Researcher: The target is a pyruvate:ferredoxin oxidoreductase core domain-containing protein: MGKKYQEMADSELRYETYQSEDAALLLVAYGYVARVCKEAINTARAEGLKVGLLRPITLWPFPYQVIRDKVDLGCRFLVVEDSLGQMVEDVRIAVQGRAEVHFLGLLSRHLPTDGGMILPGKVLEEIRRLS

The starting minibinder is: GLFAGLSIDQINDAQEEIYEFVLDSGDEEAMEAYRQAYREIRAASVRSWLGEIELSNREIALYALRTTYRYLRERVPDNPRLQRFLDRLERRLQ

Backbone model:
């Protein structure tokens, strides 16, 4: 009995959705960037834009199928990640060219011109541009 | 083997801790080694998703942690802050 429950827990993908059910544009982000994205989404939703978030809670295993299912619903994607720029490729693999995948990154935390972090205002600018 | 006794939550927490350390370090060699590890992990994870190999979610996560750890140990050996971080992580996790 305990082993069966552990195996079920080990098999579950771990992700969160936020305002995603009616989203035409789905942000994909994890860690602190996901919290930044929620703030931007709240403002965008107040402006009438239909935007939501898919947040992988654990990067591995990555929720490829969850993203693929959103392609079937007609979503476009904006991947927001802090500097390493790697998750966007996993989103592109899941999408396989069937939907737009846009990227907002910060490739170096230590360059003075970048300020070192993804900020809600920058995310909101991208949401508006893509909507 | 290394990290084999960890729960999937412990594995994922360790992976995130490594990511944050590498990202905050600003060390280009560490960031490149992390990217190289990521690409190897992705290849296995995608094949598992497509049914080409059979790995459980825990097996994928464990492979990711071991691969990340291996790349940082082997390809960035001359970064003492990183190596001390990995030593502390290993001691904590056995």

Modeller: Every structure and every effect on binding here is a computed prediction rather than a measurement.

Researcher: What do the binder mutations Y19W, G26H and R42Y do?

Modeller: Predicted affinity falls sharply, and the binder cannot be placed reliably. Its R42, on helix 2, normally forms a salt bridge with target D90 and a hydrogen bond to the target's Q86 backbone. Tyrosine lacks that charge, a plausible cause, though Y19W also enlarges a residue resting against target L84.

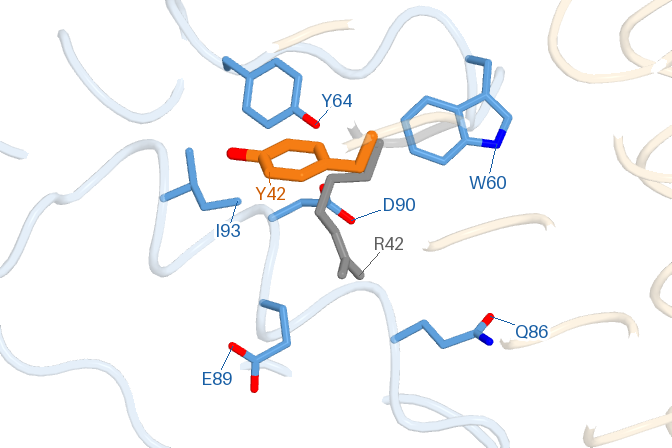
R42Y overlaid on the earlier pose near target Q86 and D90, with the old side chain gray, the new one orange and target residues blue. Here and below, any dashes link polar atoms that lie close in one sampled model; only those that persist from model to model count as bonds in the text.

Researcher: And D9E, E20S and A64I?

Modeller: These are expected to hurt badly, with no dependable complex emerging. On helix 1, D9E lengthens the partner of target R14, while E20S removes the charge paired with target R109. On helix 3, isoleucine may crowd target W60 where alanine fits.

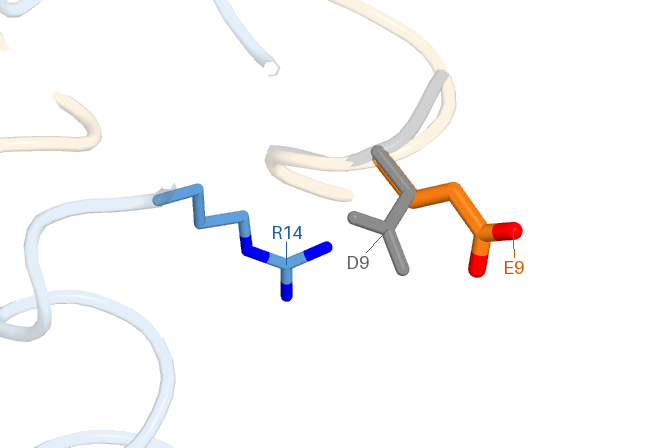
D9E overlaid on the earlier pose beside target R14.

Researcher: What about D24S, Y38R and I60L?

Modeller: The design comes out behind in the prediction. On helix 2, R38 makes a salt bridge with target D90 but loses tyrosine's packing against target L59, so charge may be a poor substitute for the ring. Binder L60 still meets target P61, and position 24 remains peripheral.

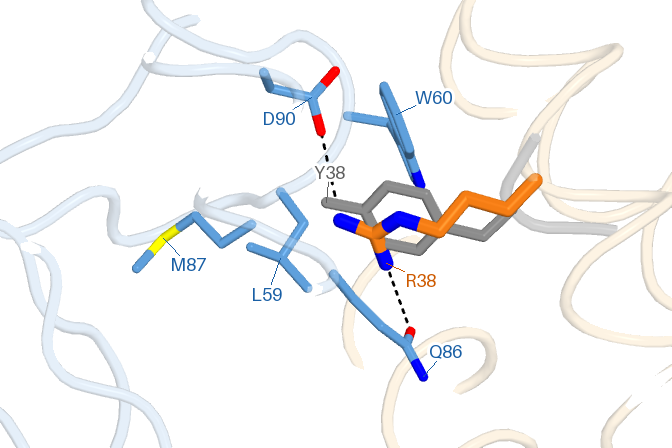
Y38R with target L59, W60, Q86 and D90.

Researcher: Suppose we make N12S, E16D and M31L.

Modeller: Predicted affinity rises, and this becomes the parent sequence. Binder S12 keeps the packing on target T58, D16 grazes target I57, and L31 loses a faint touch with target L84. Shorter helix 1 side chains may let the binder settle better, as its N57 now reaches target E12, but no single mutation can be credited.

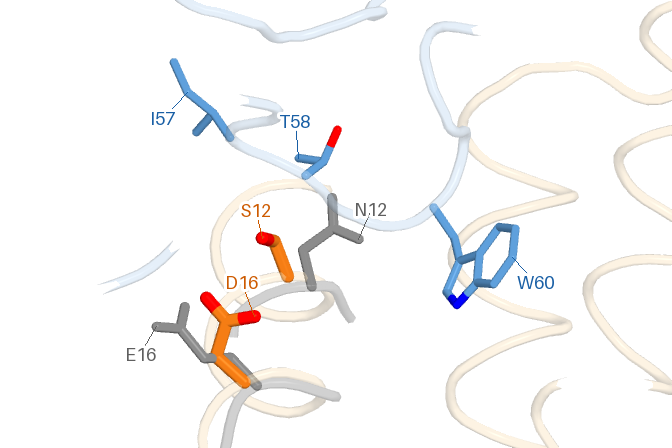
N12S and E16D near target I57, T58 and W60.

Researcher: How do E20D, G26Q and I41W fare?

Modeller: They come out far behind in the prediction. Binder positions 20 and 24 lose their salt bridges to target R109, and 24 and 26 lose backbone hydrogen bonds to target H110. On helix 2, W41 packs against target W60 just as isoleucine does, so its bulk finds no new partner.

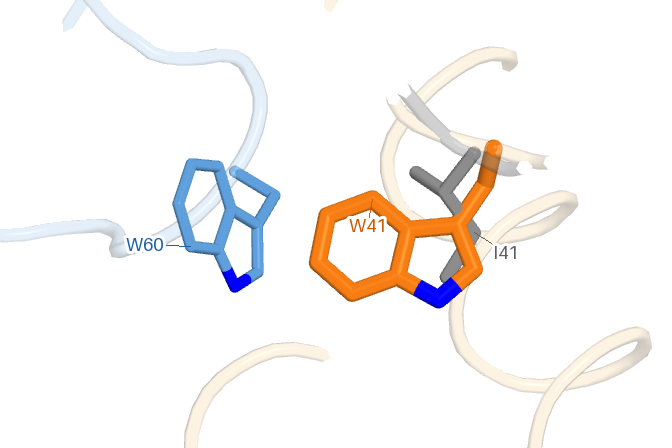
I41W beside target W60.

Researcher: Take L23D, D24Y and S45M.

Modeller: Predicted affinity falls. Binder D23 pairs with target R109, but positions 20 and 24 give up their salt bridges to it. On helix 2, M45 extends beyond target W60 to P61, F62 and Y64, yet touching more residues does not rescue the design.

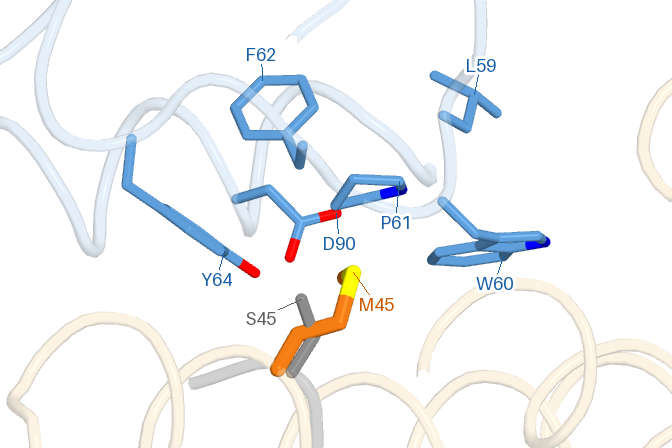
S45M with target W60, P61, F62 and Y64.

Researcher: What happens with I8F, S45A and T68Q?

Modeller: The combination is expected to help and becomes the parent sequence. On helix 1, I8 meets only target E12, whereas the broad F8 ring also covers R14, T58 and P61, a plausible source of the gain. Binder A45 stays against target W60, which Q68 just brushes. Binder S12 and Q15 also gain hydrogen bonds, to target T58 and the W60 backbone respectively.

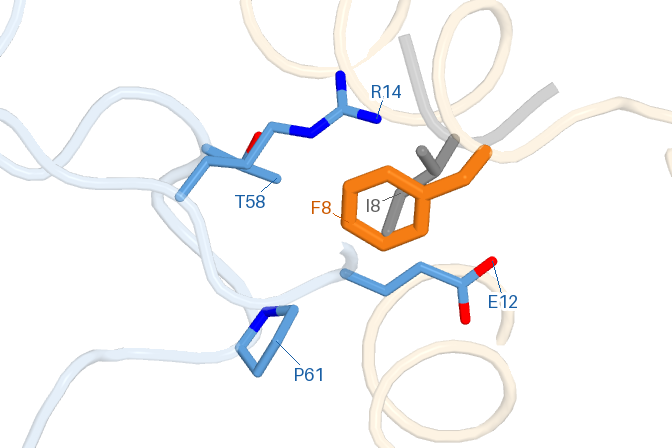
I8F among target E12, R14, T58 and P61.

Researcher: And E28K, Y34F and R35K on helix 2?

Modeller: Predicted affinity is essentially unchanged, so the parent sequence stays. Binder F34 and K35 turn glancing contacts into packing on target L84, with K35 also on Q86, while binder Y38 stops packing on target D90. Position 28 has no lasting contact with either charge.

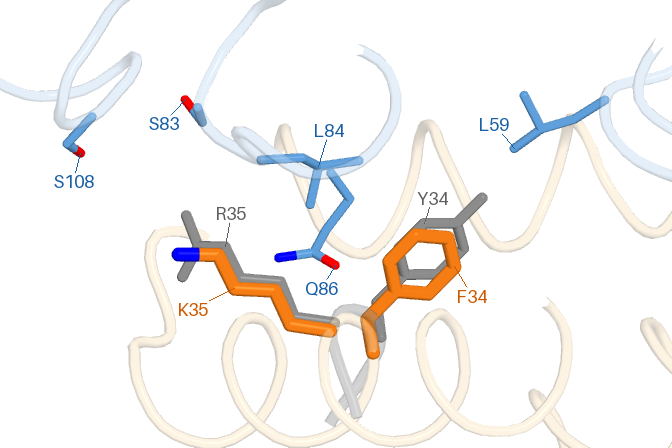
R35K and Y34F near target L59, L84 and Q86.

Researcher: What of F8I, S12N and A45H?

Modeller: This design lands behind in the prediction. The two reversions shrink position 8's contacts to target E12 alone and remove position 12's hydrogen bond to target T58. Binder H45 adds packing and a hydrogen bond to the target's F62 backbone, but the reversions obscure its own effect.

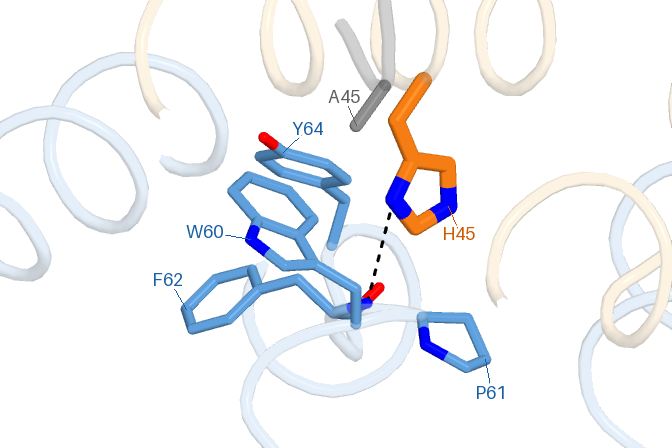
A45H with target W60, P61, F62 and Y64.

Researcher: Consider L23R, E28F and N57I.

Modeller: Predicted affinity drops steeply. On helix 3, I57 adds packing on target Y5, M8 and L13, but binder F8 and S12 lose their hold on target T58, and R23 only grazes target D82, where leucine packs. The new hydrophobic contacts may come at the cost of helix 1's fit.

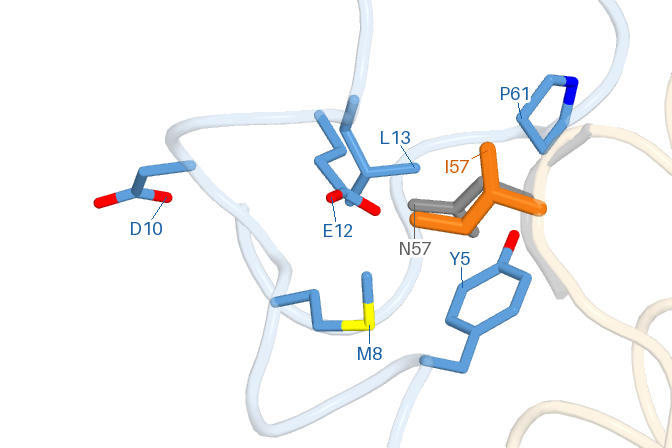
N57I among target Y5, M8, E12, L13 and P61.

Researcher: How about Q15M, R39E and I60K?

Modeller: They are expected to hurt greatly. Binder M15 packs on target L59 but cannot make glutamine's hydrogen bond to the W60 backbone. Binder S12 also leaves target T58, and Y38 leaves target W60, suggesting a shifted fit. Binder K60 brings a charge against the target's W60 and P61 rings, while E39 hardly engages.

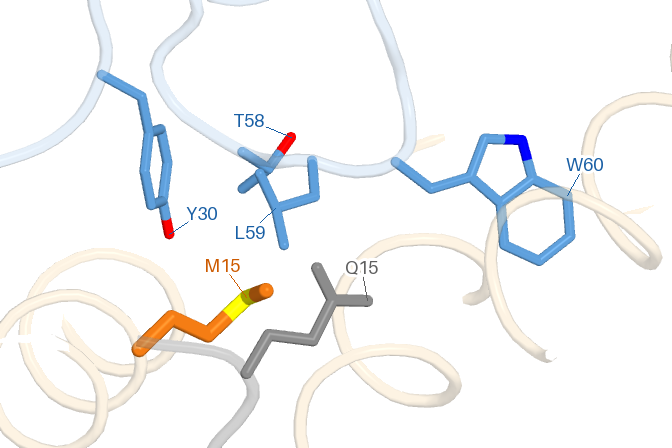
Q15M near target T58, L59 and W60.

Researcher: What do Q36E, I41T and R84A give?

Modeller: The prediction is about level, and the parent sequence is kept. Binder positions 36 and 84 have no persistent target contact before or after. T41 still packs on target W60, so a smaller branched side chain seems adequate there.

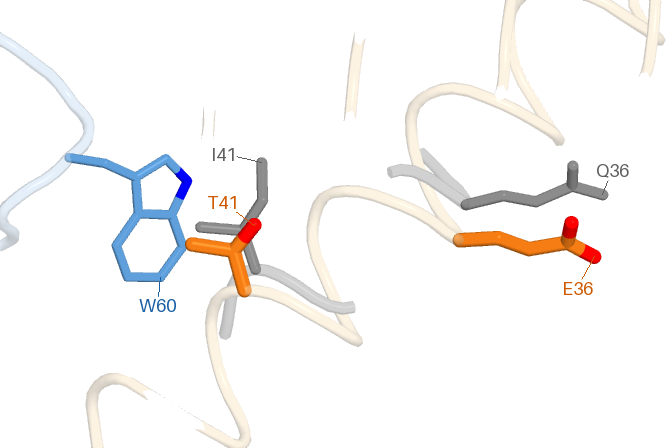
I41T and Q36E, shown with target W60.

Researcher: And F8N, A45I and N57Y?

Modeller: Predicted affinity plunges, with no trustworthy placement of the binder. Asparagine removes the ring spanning target E12, R14, T58 and P61, while the other mutations add bulk beside target W60 and P61. Any of these could be responsible.

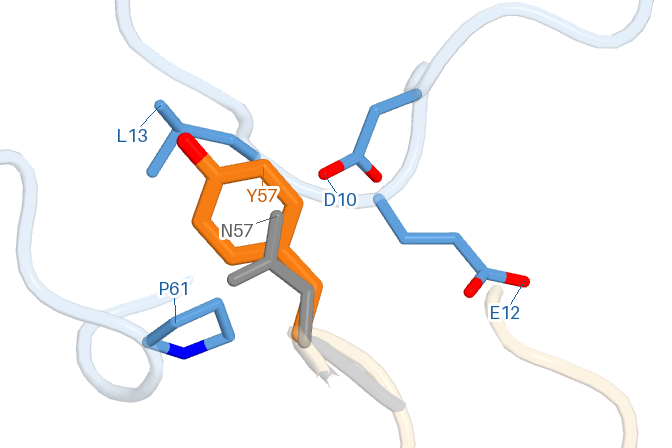
N57Y overlaid on the earlier pose near target E12, L13 and P61.

Researcher: What about Q15R, Y38H and A45Y?

Modeller: The design comes out far behind, and its predicted pose is unreliable. All three positions normally touch target W60. Histidine is probably too short to replace binder Y38's hydrogen bonds to target D90 and the M87 backbone, and arginine and tyrosine may overfill their spaces.

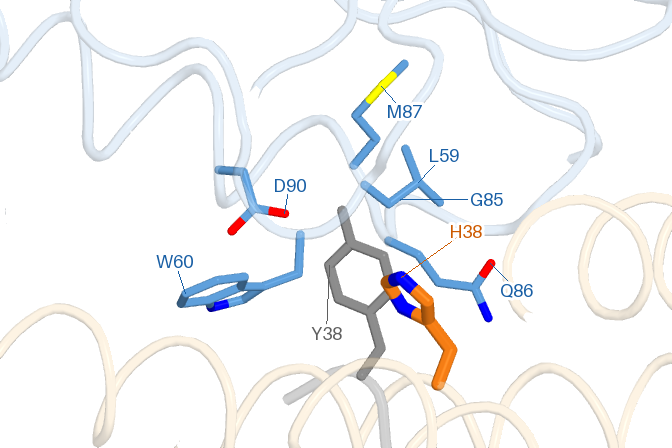
Y38H with target L59, W60, M87 and D90.

Researcher: Take A45L, R58L and I60R.

Modeller: These are expected to hurt severely, leaving the binder's position uncertain. R58L removes helix 3's salt bridge to target E12, I60R puts a charge where isoleucine packs on target P61, and A45L adds bulk against target W60.

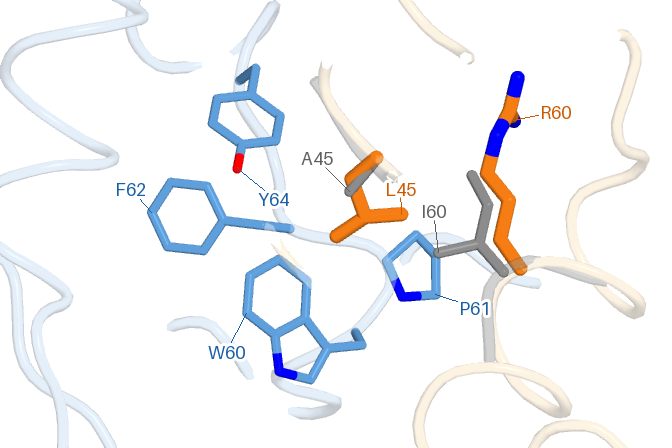
A45L and I60R overlaid on the earlier pose near target W60, P61 and Y64.

Researcher: How do R39E, R42F and A64V do?

Modeller: Predicted affinity falls a long way, without a credible complex. Binder position 39 has no regular target contact, so the likelier causes are phenylalanine losing R42's bonds to target Q86 and D90, or valine crowding target W60.

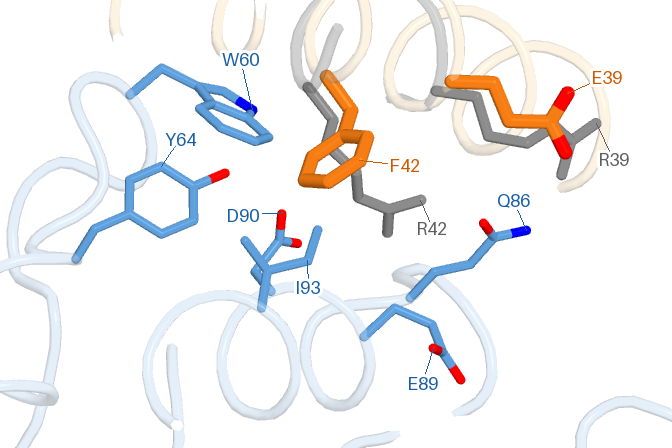
R42F and R39E overlaid on the earlier pose near target Q86, D90 and I93.

Researcher: Which design is best overall?

Modeller: The one carrying I8F, N12S, E16D, M31L, S45A and T68Q, which has a confidently modelled interface and far higher predicted affinity than the start: GLFAGLSFDQISDAQDEIYEFVLDSGDEEALEAYRQAYREIRAAAVRSWLGEIELSNREIALYALRTQYRYLRERVPDNPRLQRFLDRLERRLQ

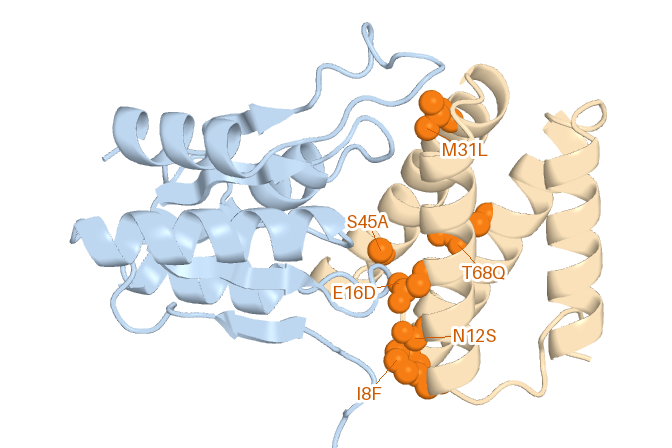
The whole final complex, with the target pale blue, the binder pale orange and side chains differing from the start as orange spheres.

Researcher: What does this target want from a binder?

Modeller: The predictions favor a close fit around the target's T58 to P61 loop. That means an aromatic ring at binder position 8, S12 and Q15 supplying hydrogen bonds, I41 or threonine against target W60, and I60 against target P61. Small residues seem to suit binder positions 45 and 64, since every design with bulkier ones falls behind in the prediction, although other mutations always accompany them.

They also favor binder Y38 and R42 bonding to target D90, and keeping the salt bridges from binder D9 to target R14 and binder R58 to target E12. Binder V46 and W49 cover the target's helical surface around Y64, though neither is varied. Avoid crowding target W60, placing positive charge at binder position 60, swapping R42 for an aromatic residue, or trading established hydrogen bonds for extra packing.